# Varying a minibinder against a Sulfolobales methyltransferase family protein

Our target is a methyltransferase family protein from Sulfolobales: MHKHDFRDEFHARLLDPKRKSIEDPEKFIPELLSGNEVVVDMGCGPGYYCPVLEKYSSKLYCVDIDEKALSLAKGRATKDSTVFLNEPATNTSIPSGVVDVVVFSNSFHDMDRESTYKETIRLLKPCGKVIIVDWKKEPTPMGPPLEVRMSRQDYSTIFKDFEIVKEFEPGPYHFGLVMKRKC

We start from this binder: SEEEDEEEKIELLDFNEKIDDYFAEVEAEEIASGDKKKLAKLKKLMDDVQKIQYKATKAFFKKNVPGIRKALGPGISLPQFKEQTVEKVKEILK

Computed backbone of the complex, before any changes:
């Protein structure tokens, strides 16, 4: 990357090692997965979560609408089995009913909520799970404005066919939820 | 020019990173001080600035349109906006 390109630079900065001080997936993802799951990283960006999700899944799909982000994400993958899809979260080519876990890391709040929810339901097996990592809905020194942030209650309301089975703290400015599809 | 537009977009990323780091530093200091009124004003300013950062960033992502000038308004540059933000922090903490 020798030319000035906003999208390339934006995505590279999302992989800055300093991000671990705010949000380190290695500290919480291993506890949430068994290693036998089919996992989707929905809105994966440049693949910040990709290495740890890949390590603790049997199959990983990385989905993002941004082609340049996926180029960086591919560079972080270590398994030939990991699939990269330049597709919207609202309509993917992943077959129905094959996914164990869908991960939304800092991504769901920017998506069309109803359509993404419907796609998530289509993908998941009965009793499948959603993992949410998102900005706390309170003032923080960094992150999106409050008006676009979602609370725990917002997630509970939108994901009406799920129940929260675990809450965790990914970092000082984030919250984490594990939601299991009612079955 | 197209090259100048891309440099301005990269400058936005530099601005976002530096102001976020500054806010984190100042918030930590103000929490330690215990002045709840100043902290509340600081948090309001943080959200106001984040609205502008978000609009500018989203504009560049979705439509490749010069969103910095639109988000900042006429007559202000990114260096000026940063300076004004720092001055508002100083005024709040005064």
């Amino acid at each position: 990357m020798h030319k000035h390109d906003f999208r390339d630079e934006f995505h590279a900065r999302l992989l800055d090692p300093k991000r671990k001080s705010i949000e380190d997936p290695e500290k919480f993802i291993p506890e949430l997965l068994s290693g036998n799951e089919v996992v989707v990283d929905m809105g994966c960006g440049p693949g910040y979560y990709c290495p740890v999700l890949e390590k603790y899944s049997s199959k990983l799909y990385c989905v993002d609408i941004d082609e340049k982000a996926l180029s960086l994400a591919k560079g972080r993958a270590t398994k030939d089995s990991t699939v990269f899809l330049n597709e919207p979260a609202t309509n993917t080519s992943i077959p129905s009913g094959v996914v164990d876990v869908v991960v939304f890391s800092n991504s769901f709040h920017d998506m069309d909520r109803e359509s993404t929810y419907k796609e998530t339901i289509r993908l998941l097996k009965p009793c499948g799970k959603v993992i949410i990592v998102d900005w706390k809905k309170e003032p923080t020194p960094m992150g999106p404005p409050l008006e676009v942030r979602m609370s725990r209650q917002d997630y509970s309301t939108i994901f009406k066919d799920f129940e929260i089975v675990k809450e965790f703290e990914p970092g000082p400015y984030h919250f984490g939820l594990v939601m299991k599809r009612k079955c | 020019s197209e090259e100048e537009d891309e440099e301005e977009k990269i400058e936005l990323l530099d601005f976002n990173e530096k102001i976020d780091d500054y806010f984190a530093e100042v918030e930590a200091e103000e929490i330690a001080s215990g002045d709840k009124k100043k902290l509340a004003k600081l948090k309001k300013l943080m959200d106001d600035v984040q609205k502008i950062q978000y609009k500018a960033t989203k504009a560049f992502f979705k439509k490749n349109v010069p969103g910095i000038r639109k988000a900042l308004g006429p007559g202000i540059s990114l260096p000026q906006f940063k300076e004004q933000t720092v001055e508002k922090v100083k005024e709040i903490l005064k």

Every structure and outcome here is predicted by computation, not measured.

## Along the binder's first helix

We begin with two replacements in the binder, E8Y and E30I. One would expect this variant to bind more tightly than the starting design. Neither position holds a steady contact with the target, before or after. Elsewhere, binder K43 gains a salt bridge to target E138, and binder Q50 loses a hydrogen bond to target R149. Shedding negative charge may help, but the contacts offer no clear explanation, and we cannot credit either replacement alone. Both enter our baseline, the best design so far.

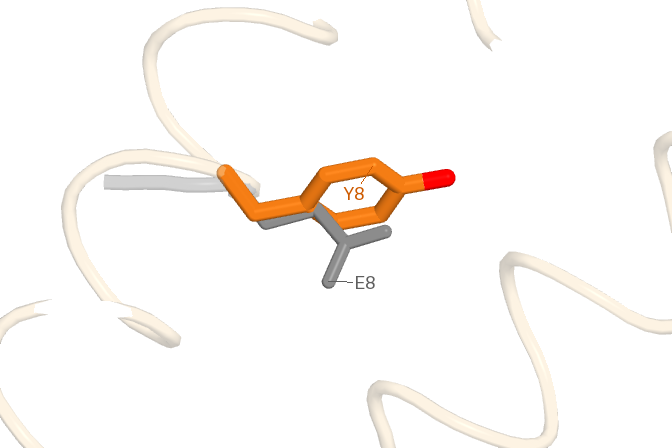
E8Y, with no target residue near enough to draw; close-ups show the old side chain in gray, the new in orange and target residues in blue. Each close-up shows one of several predicted models, with close polar atoms joined by dashes; only those that persist from model to model count as bonds in the text.

In the E6L variant, predicted recognition of the target is about the same as the baseline's. The glutamate hydrogen-bonds to the backbone of target F6, but sits near the like charge of target D5. Leucine gives up both and rests against F6, while binder I10 loses touch with target E9. The gains and losses plausibly cancel, and we keep E6.

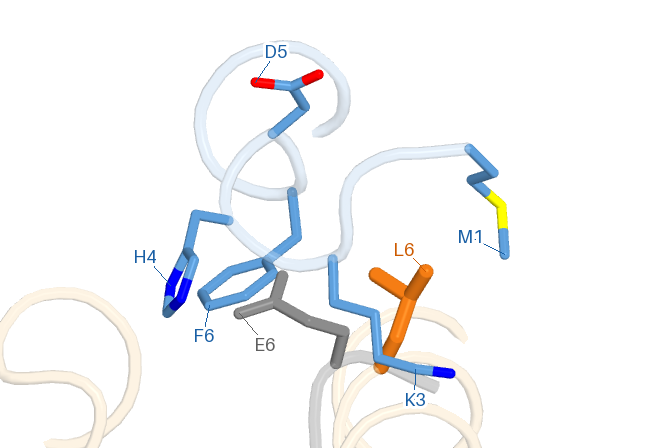
E6L beside target M1, K3, H4, D5 and F6.

Our summary for the next round, F15V: a predicted improvement. Neither side chain makes lasting contact with the target, and the only change at the interface is that binder I10 parts from target E9, so the contacts don't explain the gain. V15 joins the baseline.

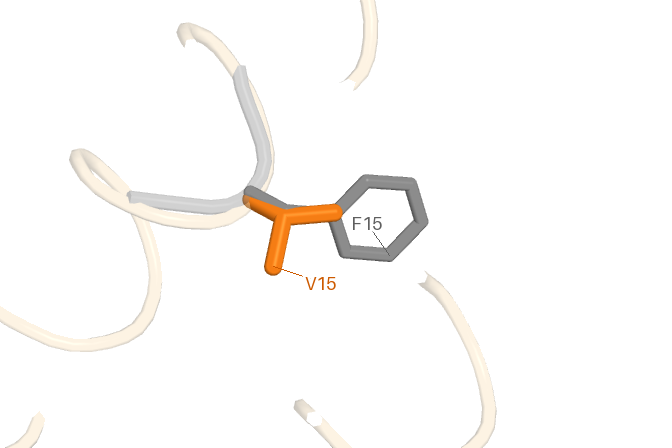
F15V, with no target residue close enough to show.

## Around the target's proline-rich loop

Now consider E27L with D47E. Relative to the baseline, predicted affinity is lowered. Binder position 27 lies against target P141 either way. On the binder's second helix, D47 touches target P139 and hydrogen-bonds to the backbone of target L146; the longer glutamate touches both but loses the bond. Binder Q50 and K51 also come away from target P145, and binder Y54 from target P144. The extra length may unseat this helix, though E27L could share the blame. We keep neither.

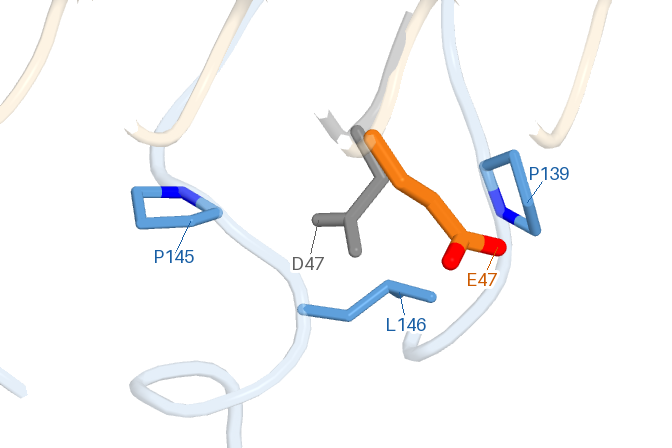
D47E with target P139, P145 and L146.

Next come F23I and M46Q. The modeled complex suggests that together they loosen binding greatly. In the baseline, binder F23 meets target P141, and binder M46 lies along target P139, T140 and P141. Isoleucine has no stable contact, and glutamine only grazes that stretch. Among other shifts, binder D20 leaves target M142, and binder Q50 loses its hydrogen bond to the P141 backbone. These prolines seem to need nonpolar cover with enough reach, although we cannot separate the two replacements. The baseline stands.

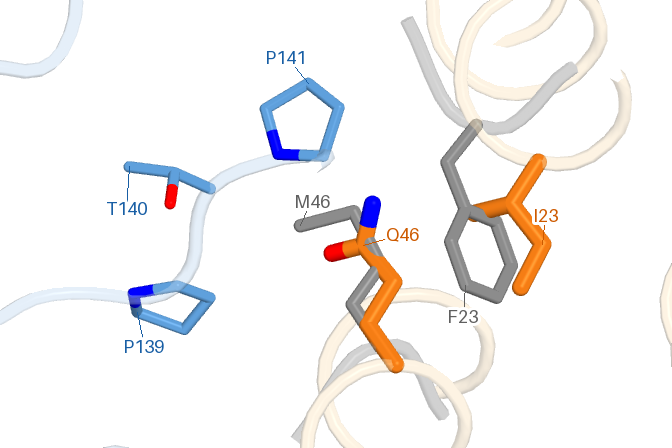
M46Q and F23I with target P139, T140 and P141.

Predicted affinity following F23Y and K51R turns out lower. Yet tyrosine still touches target P141, and arginine keeps the contact with target P145 while adding a salt bridge to target E147. Binder D47 even gains packing against target L146. Perhaps the hydroxyl or the larger charged group carries a cost, but the contacts don't account for the loss. We stay with F23 and K51.

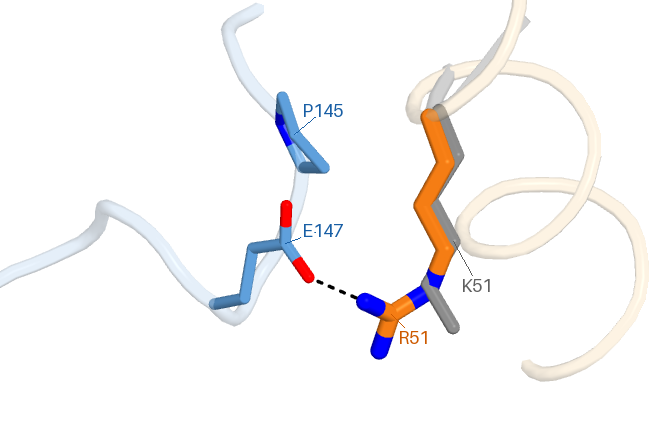
K51R near target P145 and E147.

What about Y54V? One would expect this variant to bind far more weakly than the baseline. The tyrosine spreads across target P144, P145 and V148, and aromatic rings make good partners for proline. With valine, the binder cannot be placed reliably on the target, so we have no new contacts to read. A short, branched side chain probably cannot span that surface. Y54 stays.

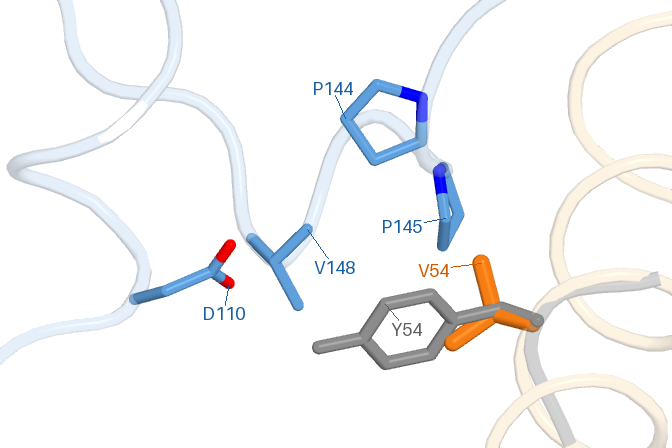
Y54V laid onto the baseline's pose, with target D110, P144, P145 and V148.

## Moving between the loop and the target's N-terminal helix

In the variant with D20A and F60V, predicted recognition is intact, about level with the baseline. Alanine touches target M142 as aspartate does, suggesting that this contact needs no charge. Binder F60 meets target F6 and F10, whereas valine reaches only F6. Meanwhile binder I10 and E17 settle against target E9 and R13, respectively. We carry neither replacement forward.

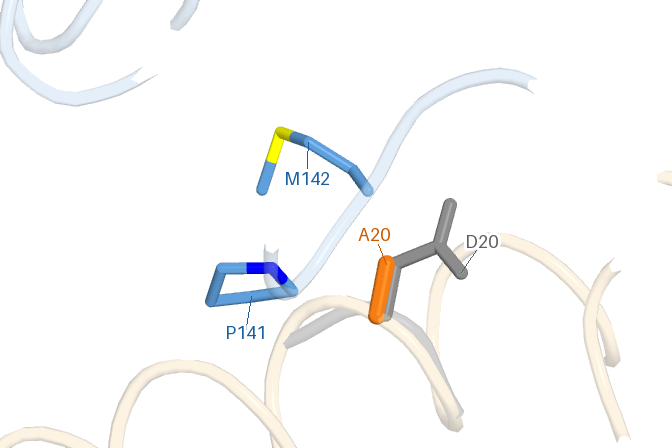
D20A beside target P141 and M142.

The summary for F60A on its own: a predicted improvement. Alanine also keeps target F6 and gives up target F10, while binder I10 gains contact with target E9, and binder D47 with the side of target L146. Less bulk may let the helices seat more comfortably. Valine is smaller than phenylalanine too, but it may not be small enough, or D20A may mask its benefit. A60 enters the baseline.

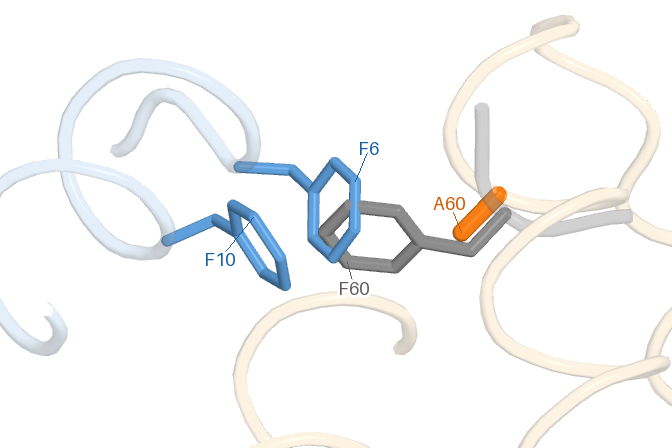
F60A facing target F6 and F10.

Consider K51Q. Against this new baseline, computed affinity is neither raised nor lowered. Glutamine leans on target P145 as lysine does, so the positive charge appears dispensable. Binder Y54 loses its hydrogen bond to target D110 and its contact with target P144, without evident cost. We retain K51.

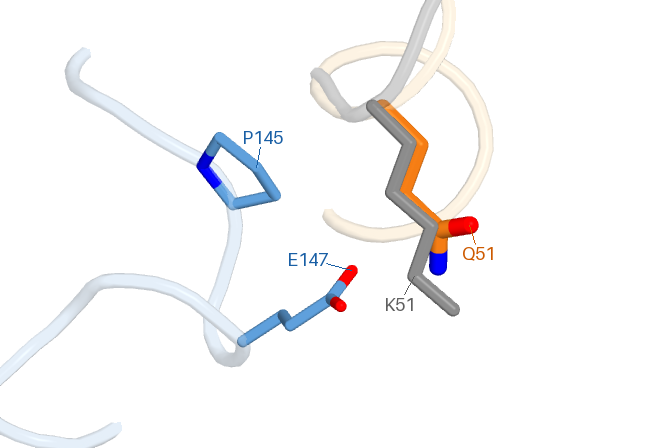
K51Q near target P145 and E147.

For D14R, the modeled complex suggests essentially no change in binding. A salt bridge with target R13 becomes a pairing of like charges, which we would ordinarily count as a penalty. However, binder E17 gains a salt bridge to target K18, and binder I10 reaches target D5. These may compensate, or the original bridge may contribute little. D14 remains.

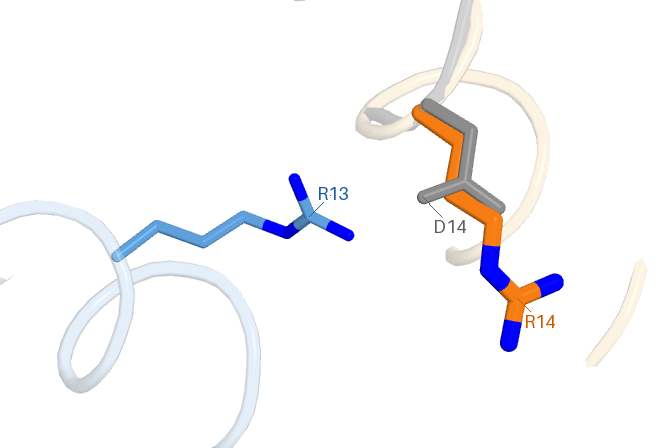
D14R next to target R13.

Predicted affinity following Q50W turns out much lower. The glutamine hydrogen-bonds to the backbone of target T140 and P141, and also to target R149, while touching target P145. Tryptophan keeps the P141 bond and lies against target P141, M142 and P145, but loses the bonds to T140 and R149. Binder Y54 also slips off target P144. Despite new polar contacts from the binder's first helix, the bulky ring seems a poor substitute for an amide that both donates and accepts hydrogen bonds. We keep Q50.

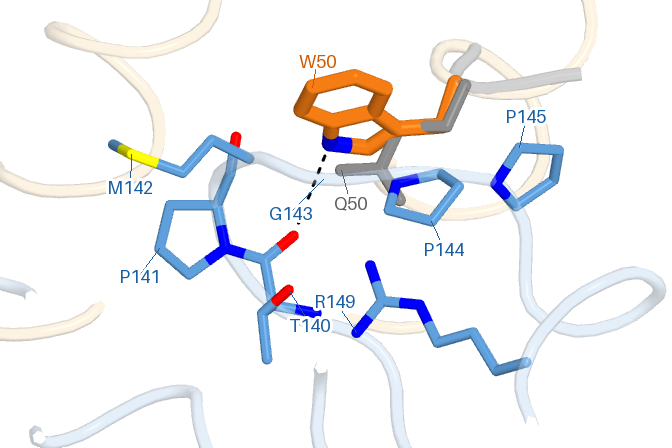
Q50W with target residues T140 through P145 and R149.

## The target patch at F6, R7 and F10

This round pairs E17D with F61I. One would expect the variant to bind about as tightly as the baseline. Aspartate preserves the salt bridge to target R13, though it no longer nestles against that residue. Isoleucine holds target F6 and F10 but loses target R7, and binder I10 picks up F6. Keeping the charge pair and the hydrophobic contact is apparently enough. The baseline is unchanged.

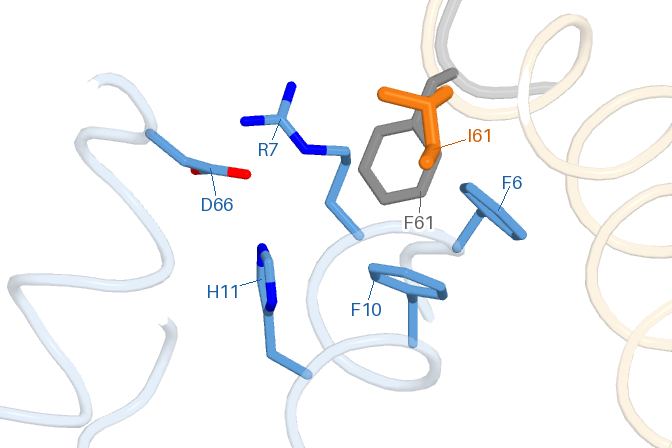
F61I among target F6, R7, F10, H11 and D66.

In the variant with Y54H and F61L, predicted recognition again matches the baseline's. Leucine covers target F6, R7 and F10, as phenylalanine does. Histidine keeps target P145 but loses target P144 and V148, along with the hydrogen bond to target D110. Recalling valine at position 54, we can infer that a flat ring against P145 matters more than tyrosine's other contacts. Neither replacement is adopted.

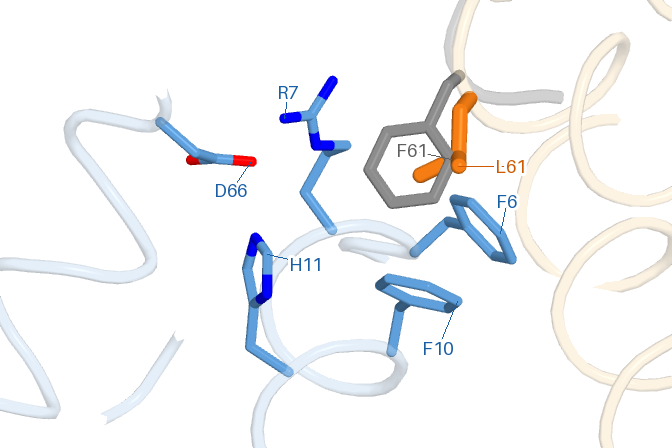
F61L among target F6, R7, F10, H11 and D66.

Our summary for F61M: a neutral change in predicted binding. Methionine reaches the same target residues as phenylalanine, F6, R7 and F10, which suggests that this patch accepts a flexible nonpolar chain as readily as a ring. F61 stays.

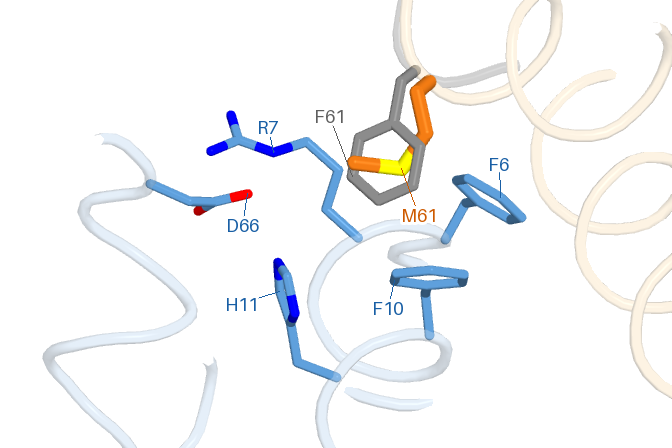
F61M among target F6, R7, F10, H11 and D66.

## The interface as a whole

The best design in the series carries E8Y, F15V, E30I and F60A. It has a confidently modeled interface and is predicted to bind far better than the start.

Here is its sequence: SEEEDEEYKIELLDVNEKIDDYFAEVEAEIIASGDKKKLAKLKKLMDDVQKIQYKATKAAFKKNVPGIRKALGPGISLPQFKEQTVEKVKEILK

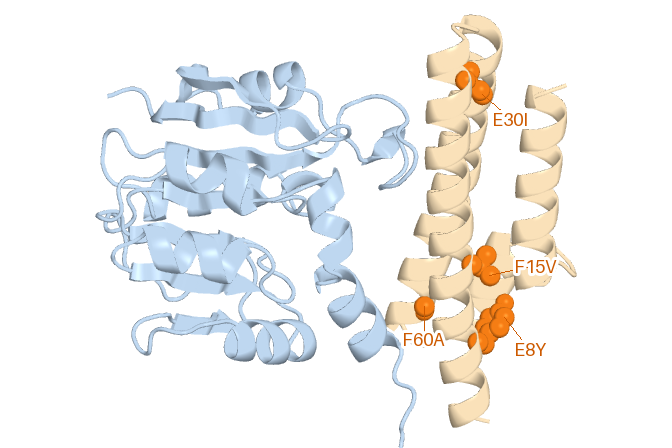
The whole final complex, with the target in pale blue, the binder in pale orange and side chains that differ from the start as orange spheres.

So what does this target want? At its loop from P139 to P145, the predictions favor a binder with a hydrogen-bonding glutamine at 50 and a ring at 54, either tyrosine or, in the pair tested, histidine. With less certainty, because those replacements come in pairs, they favor nonpolar F23 and M46 over the target's prolines and a short aspartate at 47 for the target's L146 backbone.

At the target's N-terminal helix, the predictions favor a small alanine at binder position 60 and a sizable hydrophobic residue at 61, which need not be aromatic. They tolerate the changes tried at binder positions 6, 14 and 17. Away from the interface, they favor binder V15, and Y8 together with I30, for reasons the contacts leave open.

What they disfavor is disturbing the fit around the target's loop: tryptophan's bulk at binder position 50, a short branched residue at 54, or trading nonpolar reach at 23 and 46 for shorter or polar side chains.